The target, a PadR family transcriptional regulator from Bacillota: MIDTQLMKGILEGCVLSVIAEHETYGYEILQRLTESGFTELGEGTMYPVLTRLEKNGCIQCRKEKSPLGPIRKYYSVTDAGAKHLKEFCESYKSITESAKKILKMEE

The starting minibinder, 74 residues long: GLTPAEQNAEDLEDAELTLENVEILLQDVKEERERDEDAGELTRARRRKYARQARRAKAVIRELRAEIRRLRAQ

Structure prediction before any mutation:
């Protein structure tokens, strides 16, 4: 079980990383995160993150529409998003190394 | 920083975009279920999974709609 505040601190980077692998859509993102161990991740937690990434220009979307079918929204990473992801990974490494020392987590 | 009115406008825009995205997710769930059904792969377990996913998405939609109403009333 992952603490909610800790999860929210890393979720944006994880969502961005999933999108950076290939163009994808909301249901697939949720499934990928759940399968990777975010088993208590709710739609109410993930979708505000997608909204923020979209408004910040880190991801872009296209909508697929059929004459009679529903809309599906596909996301892909932008150049700004790729840069943001790189910075997140660097920060994550730095923060976790520092935290391990204080928390006395070996190896 | 933002004034109270500017913060309210941003919160409303965020809630409205998030609502749109969750409504699309609910449609995604329906499409995944339909694809499994057409392929003869809609097991009892998958049916329960899709029902749970739809229920949770609908609850989030209700919460967002209520939040939007509150923000619009301010």
């Amino acid at each position: 079980m992952i603490d909610t505040q800790l999860m929210k601190g890393i979720l944006e980077g994880c969502v961005l990383s999933v999108i950076a692998e290939h163009e994808t859509y909301g249901y697939e993102i949720l499934q990928r995160l759940t399968e990777s161990g975010f088993t208590e991740l709710g739609e109410g937690t993930m979708y505000p993150v997608l909204t923020r990434l979209e408004k910040n220009g880190c991801i872009q979307c296209r909508k697929e529409k059929s004459p009679l079918g529903p809309i599906r929204k596909y996301y892909s990473v932008t150049d700004a998003g790729a840069k943001h992801l790189k910075e997140f990974c660097e920060s994550y490494k730095s923060i976790t190394e520092s935290a391990k020392k204080i928390l006395k987590m070996e190896e | 920083g933002l004034t109270p009115a500017e913060q309210n406008a941003e919160d409303l825009e965020d809630a409205e975009l998030t609502l749109e995205n969750v409504e699309i997710l609910l449609q995604d769930v329906k499409e995944e279920r339909e694809r499994d059904e057409d392929a003869g792969e809609l097991t009892r377990a998958r049916r329960r999974k899709y029902a749970r996913q739809a229920r949770r998405a609908k609850a989030v939609i209700r919460e967002l709609r209520a939040e939007i109403r509150r923000l619009r009333a301010q």

The binder's first helix lay across a target surface with Y27, E43 and Y47 in the middle, T51 and K55 at one end, and Y25, P70 and R72 at the other. Its second helix added Q53 and R56 to the interface. All structures and binding outcomes here were computed, and none was measured experimentally.

## Candidate 1: L17→M + E32→H

Binder L17 rested on target T51 and E54, while E32 touched target Y25 and Y27 and paired with R72. All told, the variant was predicted to bind more strongly, and it became the template, the design carried forward. M17 also reached target K55, and H32 kept both tyrosine contacts without the salt bridge. Methionine's reach may have helped, but neither mutation was tested alone.

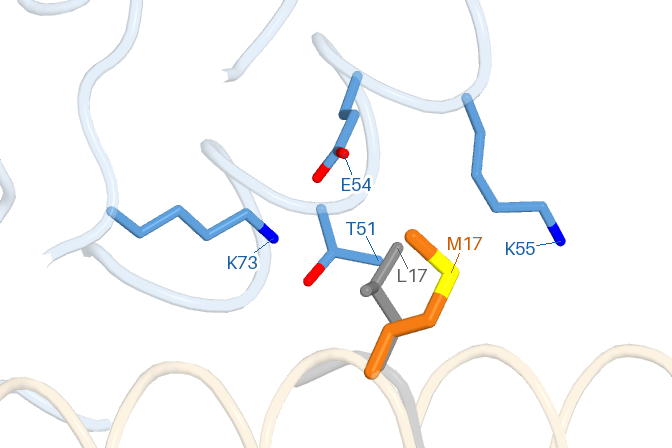
L17→M, with the old side chain gray, the new one orange, and target T51, E54 and K55 blue. Each close-up shows one of several predicted models, with close polar atoms joined by dashes; the text counts only contacts that most of the models share.

## Candidate 2: L25→E + K49→F

Binder L25 sat among target Y27, E43 and Y47, and K49, on the second helix, grazed Y27. This pair was flagged as probably far looser than the template. E25 hydrogen-bonded to the backbone of target Y27, but binder D28 and V29 lost their packing on that residue, and F49 made only glancing contacts. A carboxylate near target E43 was plausibly unwelcome.

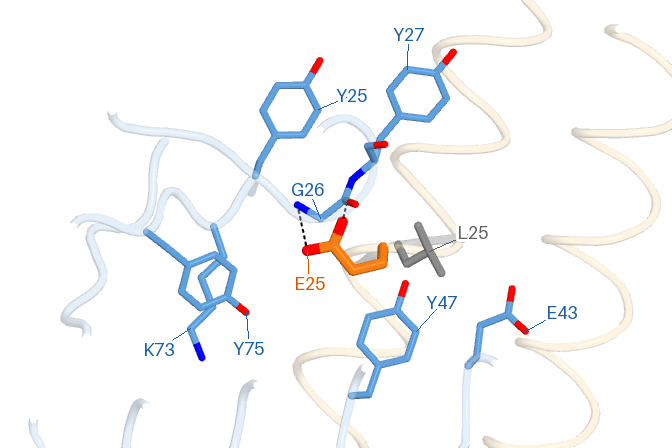
L25→E with target G26, Y27, E43 and Y47.

## Candidate 3: T18→W + L25→F

Binder T18 lay against target Y47 and P48 and hydrogen-bonded to T51, while L25 occupied the central patch. The mutations were expected to weaken the complex. W18 kept only P48, and F25 added target L30. The lost hydrogen bond or the bulk of two aromatics could have been responsible.

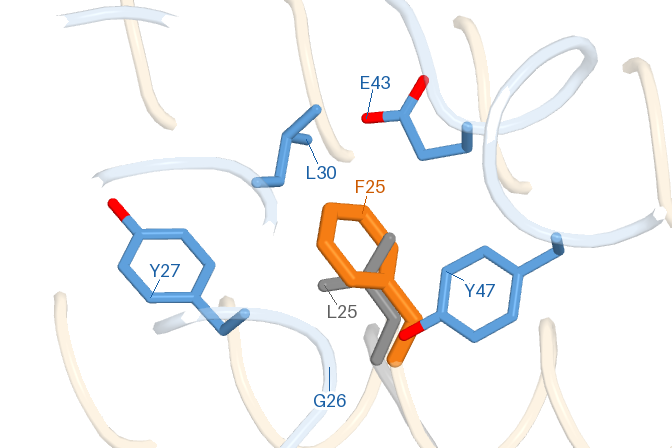
L25→F among target Y27, L30, E43 and Y47.

## Candidate 4: M17→N + D28→V

Binder M17 covered target T51, E54 and K55, and D28 met target Y25 and Y27 while pairing with R72. With both mutations in place, modelled engagement was far worse than the template's. N17 only brushed T51, and V28 kept the tyrosines but lost the salt bridge, so both ends of the interface probably suffered.

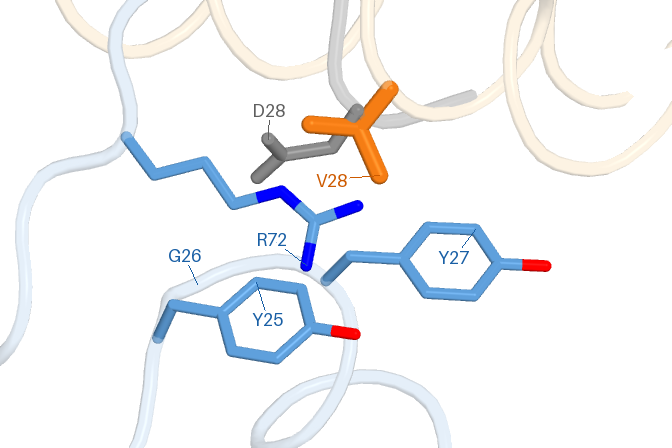
D28→V beside target Y25, Y27 and R72.

## Candidate 5: M17→D + V22→F

Binder M17 spanned target T51, E54 and K55, and V22 touched Y47. Probably, the pair left the binder holding much less tightly. D17 traded packing for a salt bridge to K55, and F22 spread onto target E43 and G44. Binder T18 lost its packing and hydrogen bond, suggesting that the helix no longer seated as well.

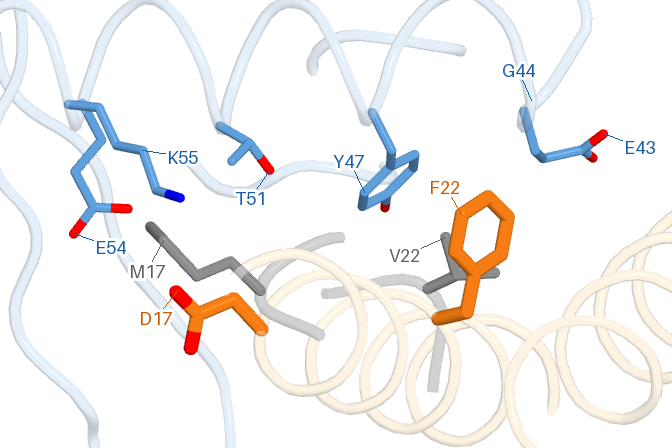
M17→D + V22→F with target E43, G44, Y47 and K55.

## Candidate 6: V22→M + R56→Y

Binder V22 leaned on target Y47, and R56 on E43. With these mutations, the predicted grip was far worse. M22 added E43, and Y56 covered target G42, E43 and G44. Broader contact brought no benefit, perhaps because of crowding or the removal of a positive charge near E43.

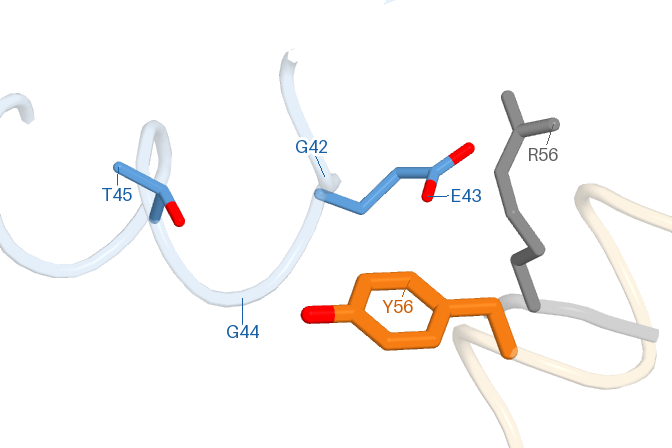
R56→Y beside target G42, E43 and G44.

## Candidate 7: V22→E + Y50→I

Binder V22 contacted target Y47, whereas Y50 only skimmed Y27. Overall, the variant was computed to bind far more weakly. Neither new residue held a steady contact, the binder shifted, and its T18 came off target Y47 and P48. A charge was probably a poor substitute for valine against the aromatic ring.

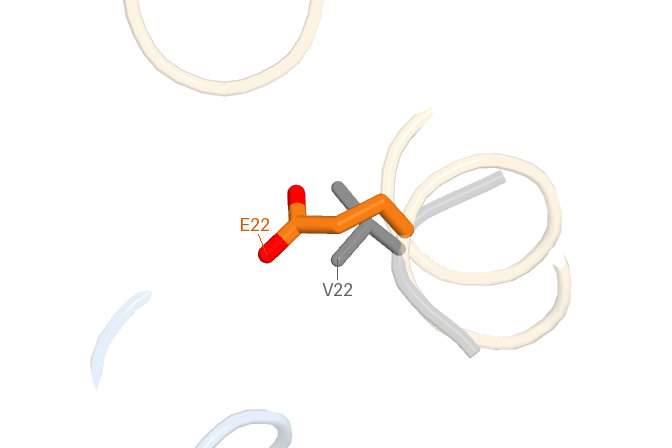
V22→E, with the old binder superposed on the variant's pose and no target residue near enough to draw.

## Candidate 8: E20→N + E31→R

Binder E20 paired with target K63, and E31 paired with R72 while resting on P70. The prediction flagged this variant as looser than the template. N20 scarcely reached K63, and R31 hydrogen-bonded to the P70 backbone but put a positive charge near R72. Poorer charge complementarity was the likely cost.

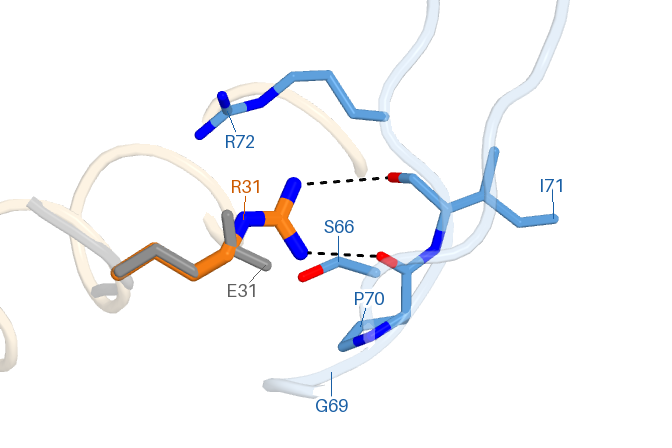
E31→R near target P70 and R72.

## Candidate 9: D28→K + Q53→R

Binder D28 touched target Y25, Y27 and R72, and Q53 also lay against Y27. The mutations were expected to weaken the complex greatly. The binder could not be placed reliably, so there were no new contacts to interpret. Repulsion between K28 and target R72 was a reasonable guess.

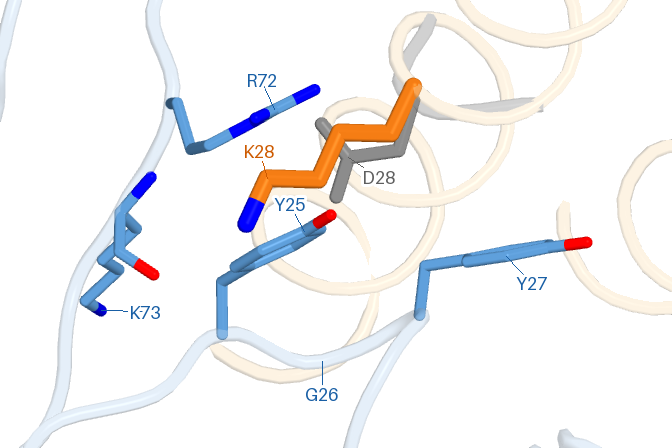
D28→K, superposed on the template's pose, with target Y25, Y27 and R72.

## Candidate 10: E13→Q + V22→I

Binder E13 paired with target K55, and V22 abutted Y47. With the pair in place, the target was predicted to be engaged about as well as by the template, which was retained. I22 preserved the Y47 contact. Q13 hardly touched K55, but binder E10 picked up a salt bridge there, possibly compensating.

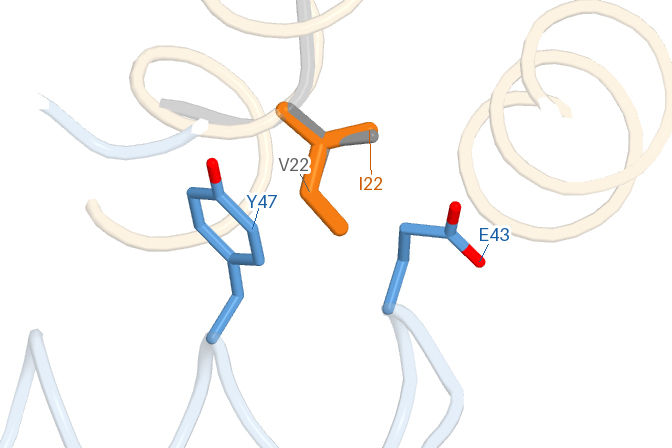
V22→I beside target E43 and Y47.

## Candidate 11: Q27→G + E31→S

Binder Q27 and E31 both rested on target P70, and E31 also paired with R72. Probably, these mutations left the binder binding more tightly, and the variant became the template. G27 only grazed P70, while S31 hydrogen-bonded to R72. The reduced contacts did not explain the gain, although smaller residues might have eased the fit beside P70.

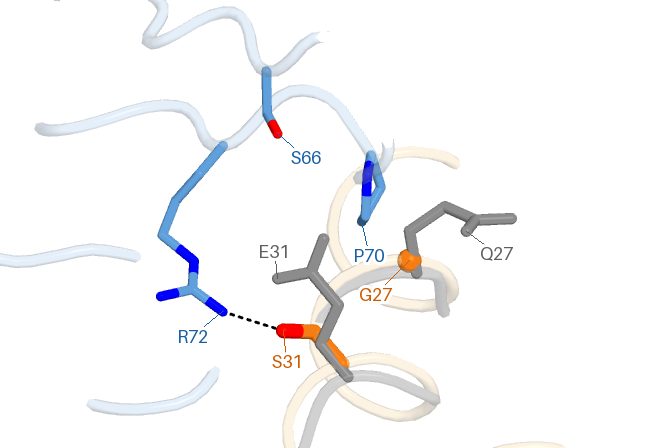
Q27→G + E31→S with target S66, P70 and R72.

## Candidate 12: G27→W + D28→V

Binder G27 lay just within reach of target P70, and D28 held Y25, Y27 and R72. With this pair, the modelled grip was far worse. The binder adopted a different pose, with W27 against target G26, E43, M46, Y47 and L50, and V28 on E43. Added bulk, the missing salt bridge or both may have disfavored the original arrangement.

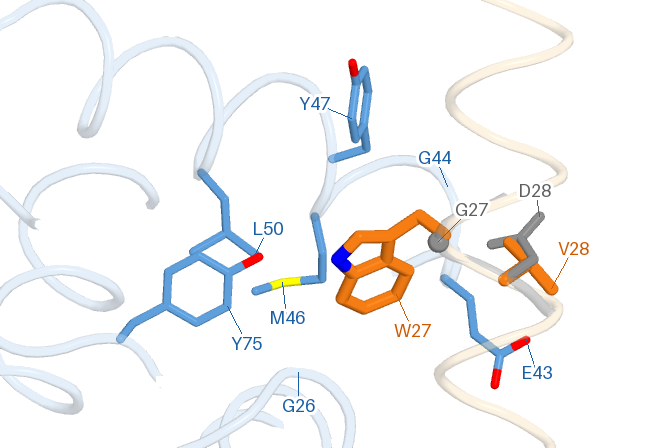
G27→W + D28→V, with the old binder superposed on the variant's pose, near target E43, M46, Y47 and L50.

## Candidate 13: L25→H

Binder L25 was now nestled among target Y27, L30, E43 and Y47. All told, this single mutant was predicted to bind far more strongly, and it became the template. H25 gave up L30 but kept the other packing and hydrogen-bonded to both E43 and Y47. The patch apparently suited a compact ring that could also satisfy its polar groups.

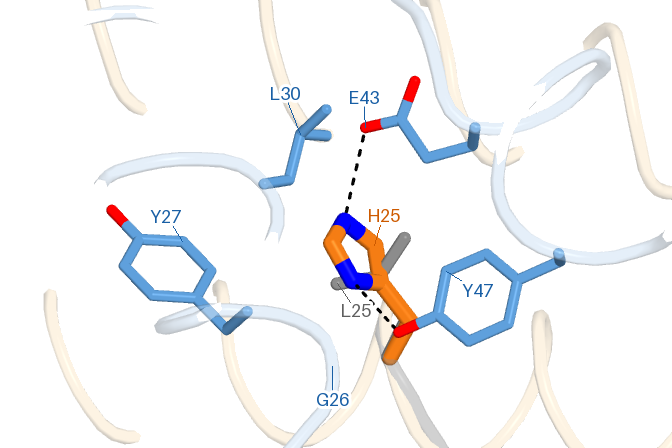
L25→H among target Y27, L30, E43 and Y47.

## Candidate 14: H25→L + R35→Y

Binder H25 bridged target E43 and Y47, while R35 had no lasting target contact. The variant was flagged as probably much looser than the template. L25 regained target L30 but lost both hydrogen bonds, and Y35 found no stable partner. Given candidate 13, the return to leucine likely accounted for the drop.

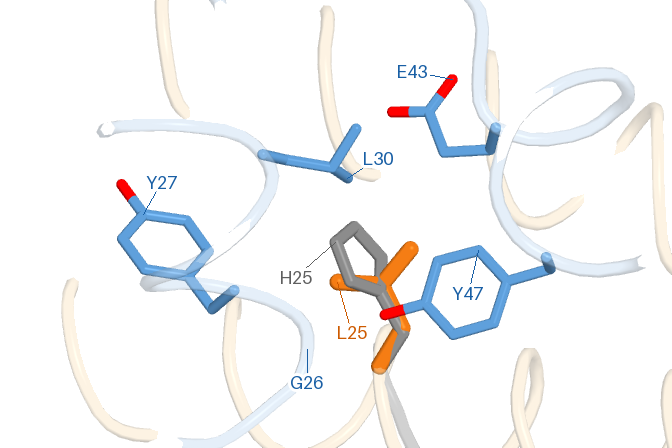
H25→L with target Y27, L30, E43 and Y47.

## Candidate 15: L71→R

Binder L71, late in the second helix, made no persistent contact with the target. The mutation was expected to leave the complex essentially unchanged, and it was not kept. R71 made none either, presumably because the position lay outside the interface.

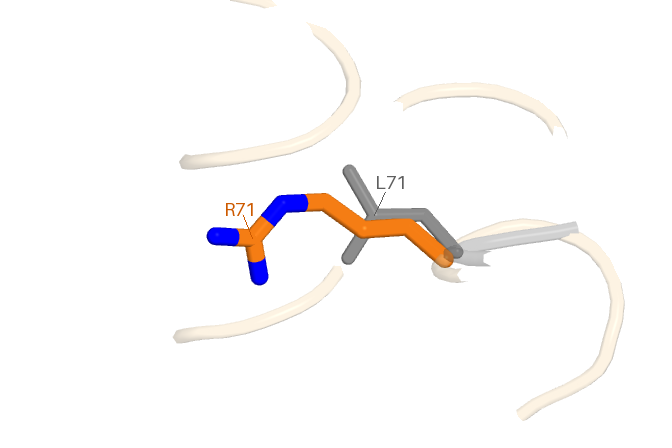
L71→R, with no target residue close enough to draw.

## Candidate 16: N21→V + E34→W

Binder N21 leaned on target Y47 and hydrogen-bonded to K73, whereas E34 had no steady target partner. With these mutations in place, computed engagement was far worse than the template's, and no trustworthy pose emerged. Valine's inability to make that hydrogen bond was a plausible cause, though W34 could not be excluded.

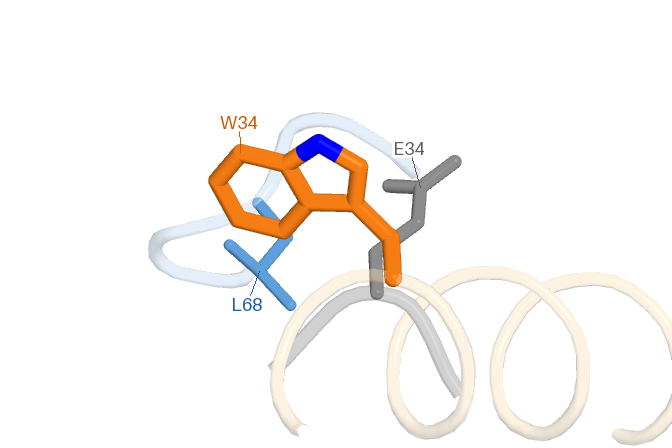
E34→W, superposed on the template's pose, near target L68.

## Candidate 17: H25→L + D28→E

Binder H25 hydrogen-bonded to target E43 and Y47, and D28 paired with R72 beside Y25 and Y27. Probably, the mutations left the binder bound far less tightly. L25 offered only packing, and E28 kept the tyrosines but exchanged the salt bridge for a hydrogen bond to the Y27 backbone. Losing histidine could have sufficed, so the effect of E28 remained unclear.

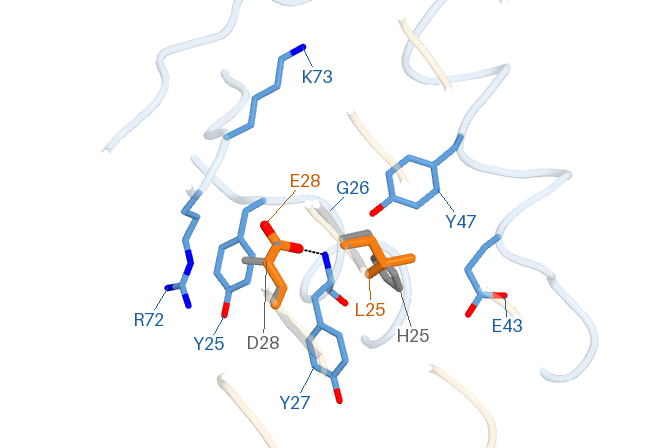
H25→L + D28→E with target Y27, E43, Y47 and R72.

## The resulting design

The best design was candidate 13, carrying L17→M + L25→H + Q27→G + E31→S + E32→H. Its interface was modelled confidently, and it was predicted to bind far better than the start.

Its sequence: GLTPAEQNAEDLEDAEMTLENVEIHLGDVKSHRERDEDAGELTRARRRKYARQARRAKAVIRELRAEIRRLRAQ

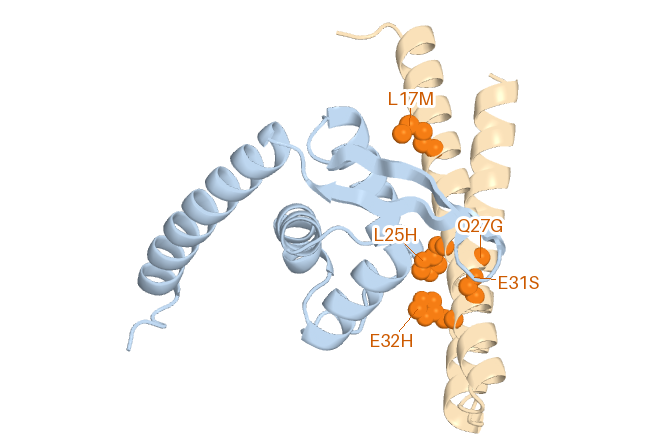
The final complex, with the target pale blue, the binder pale orange, and side chains that differ from the start as orange spheres.

Most clearly, the predictions favored histidine at binder position 25, packing on target Y27 and hydrogen-bonding to E43 and Y47. The other preferences came from paired mutations and were less certain. Around target Y47, the favored binder residues were polar T18 and N21 and a modest hydrophobe, valine or isoleucine, at 22. Further out, they were M17 against target T51, acidic E20 and D28 facing K63 and R72, R56 beside E43, small residues at 27 and 31 near P70, and H32 against Y25 and Y27.

The predictions disfavored variants with bulky residues at binder positions 18, 22 or 27, acids at 22 or 25, short polar residues at 17, or positive charges facing target R72.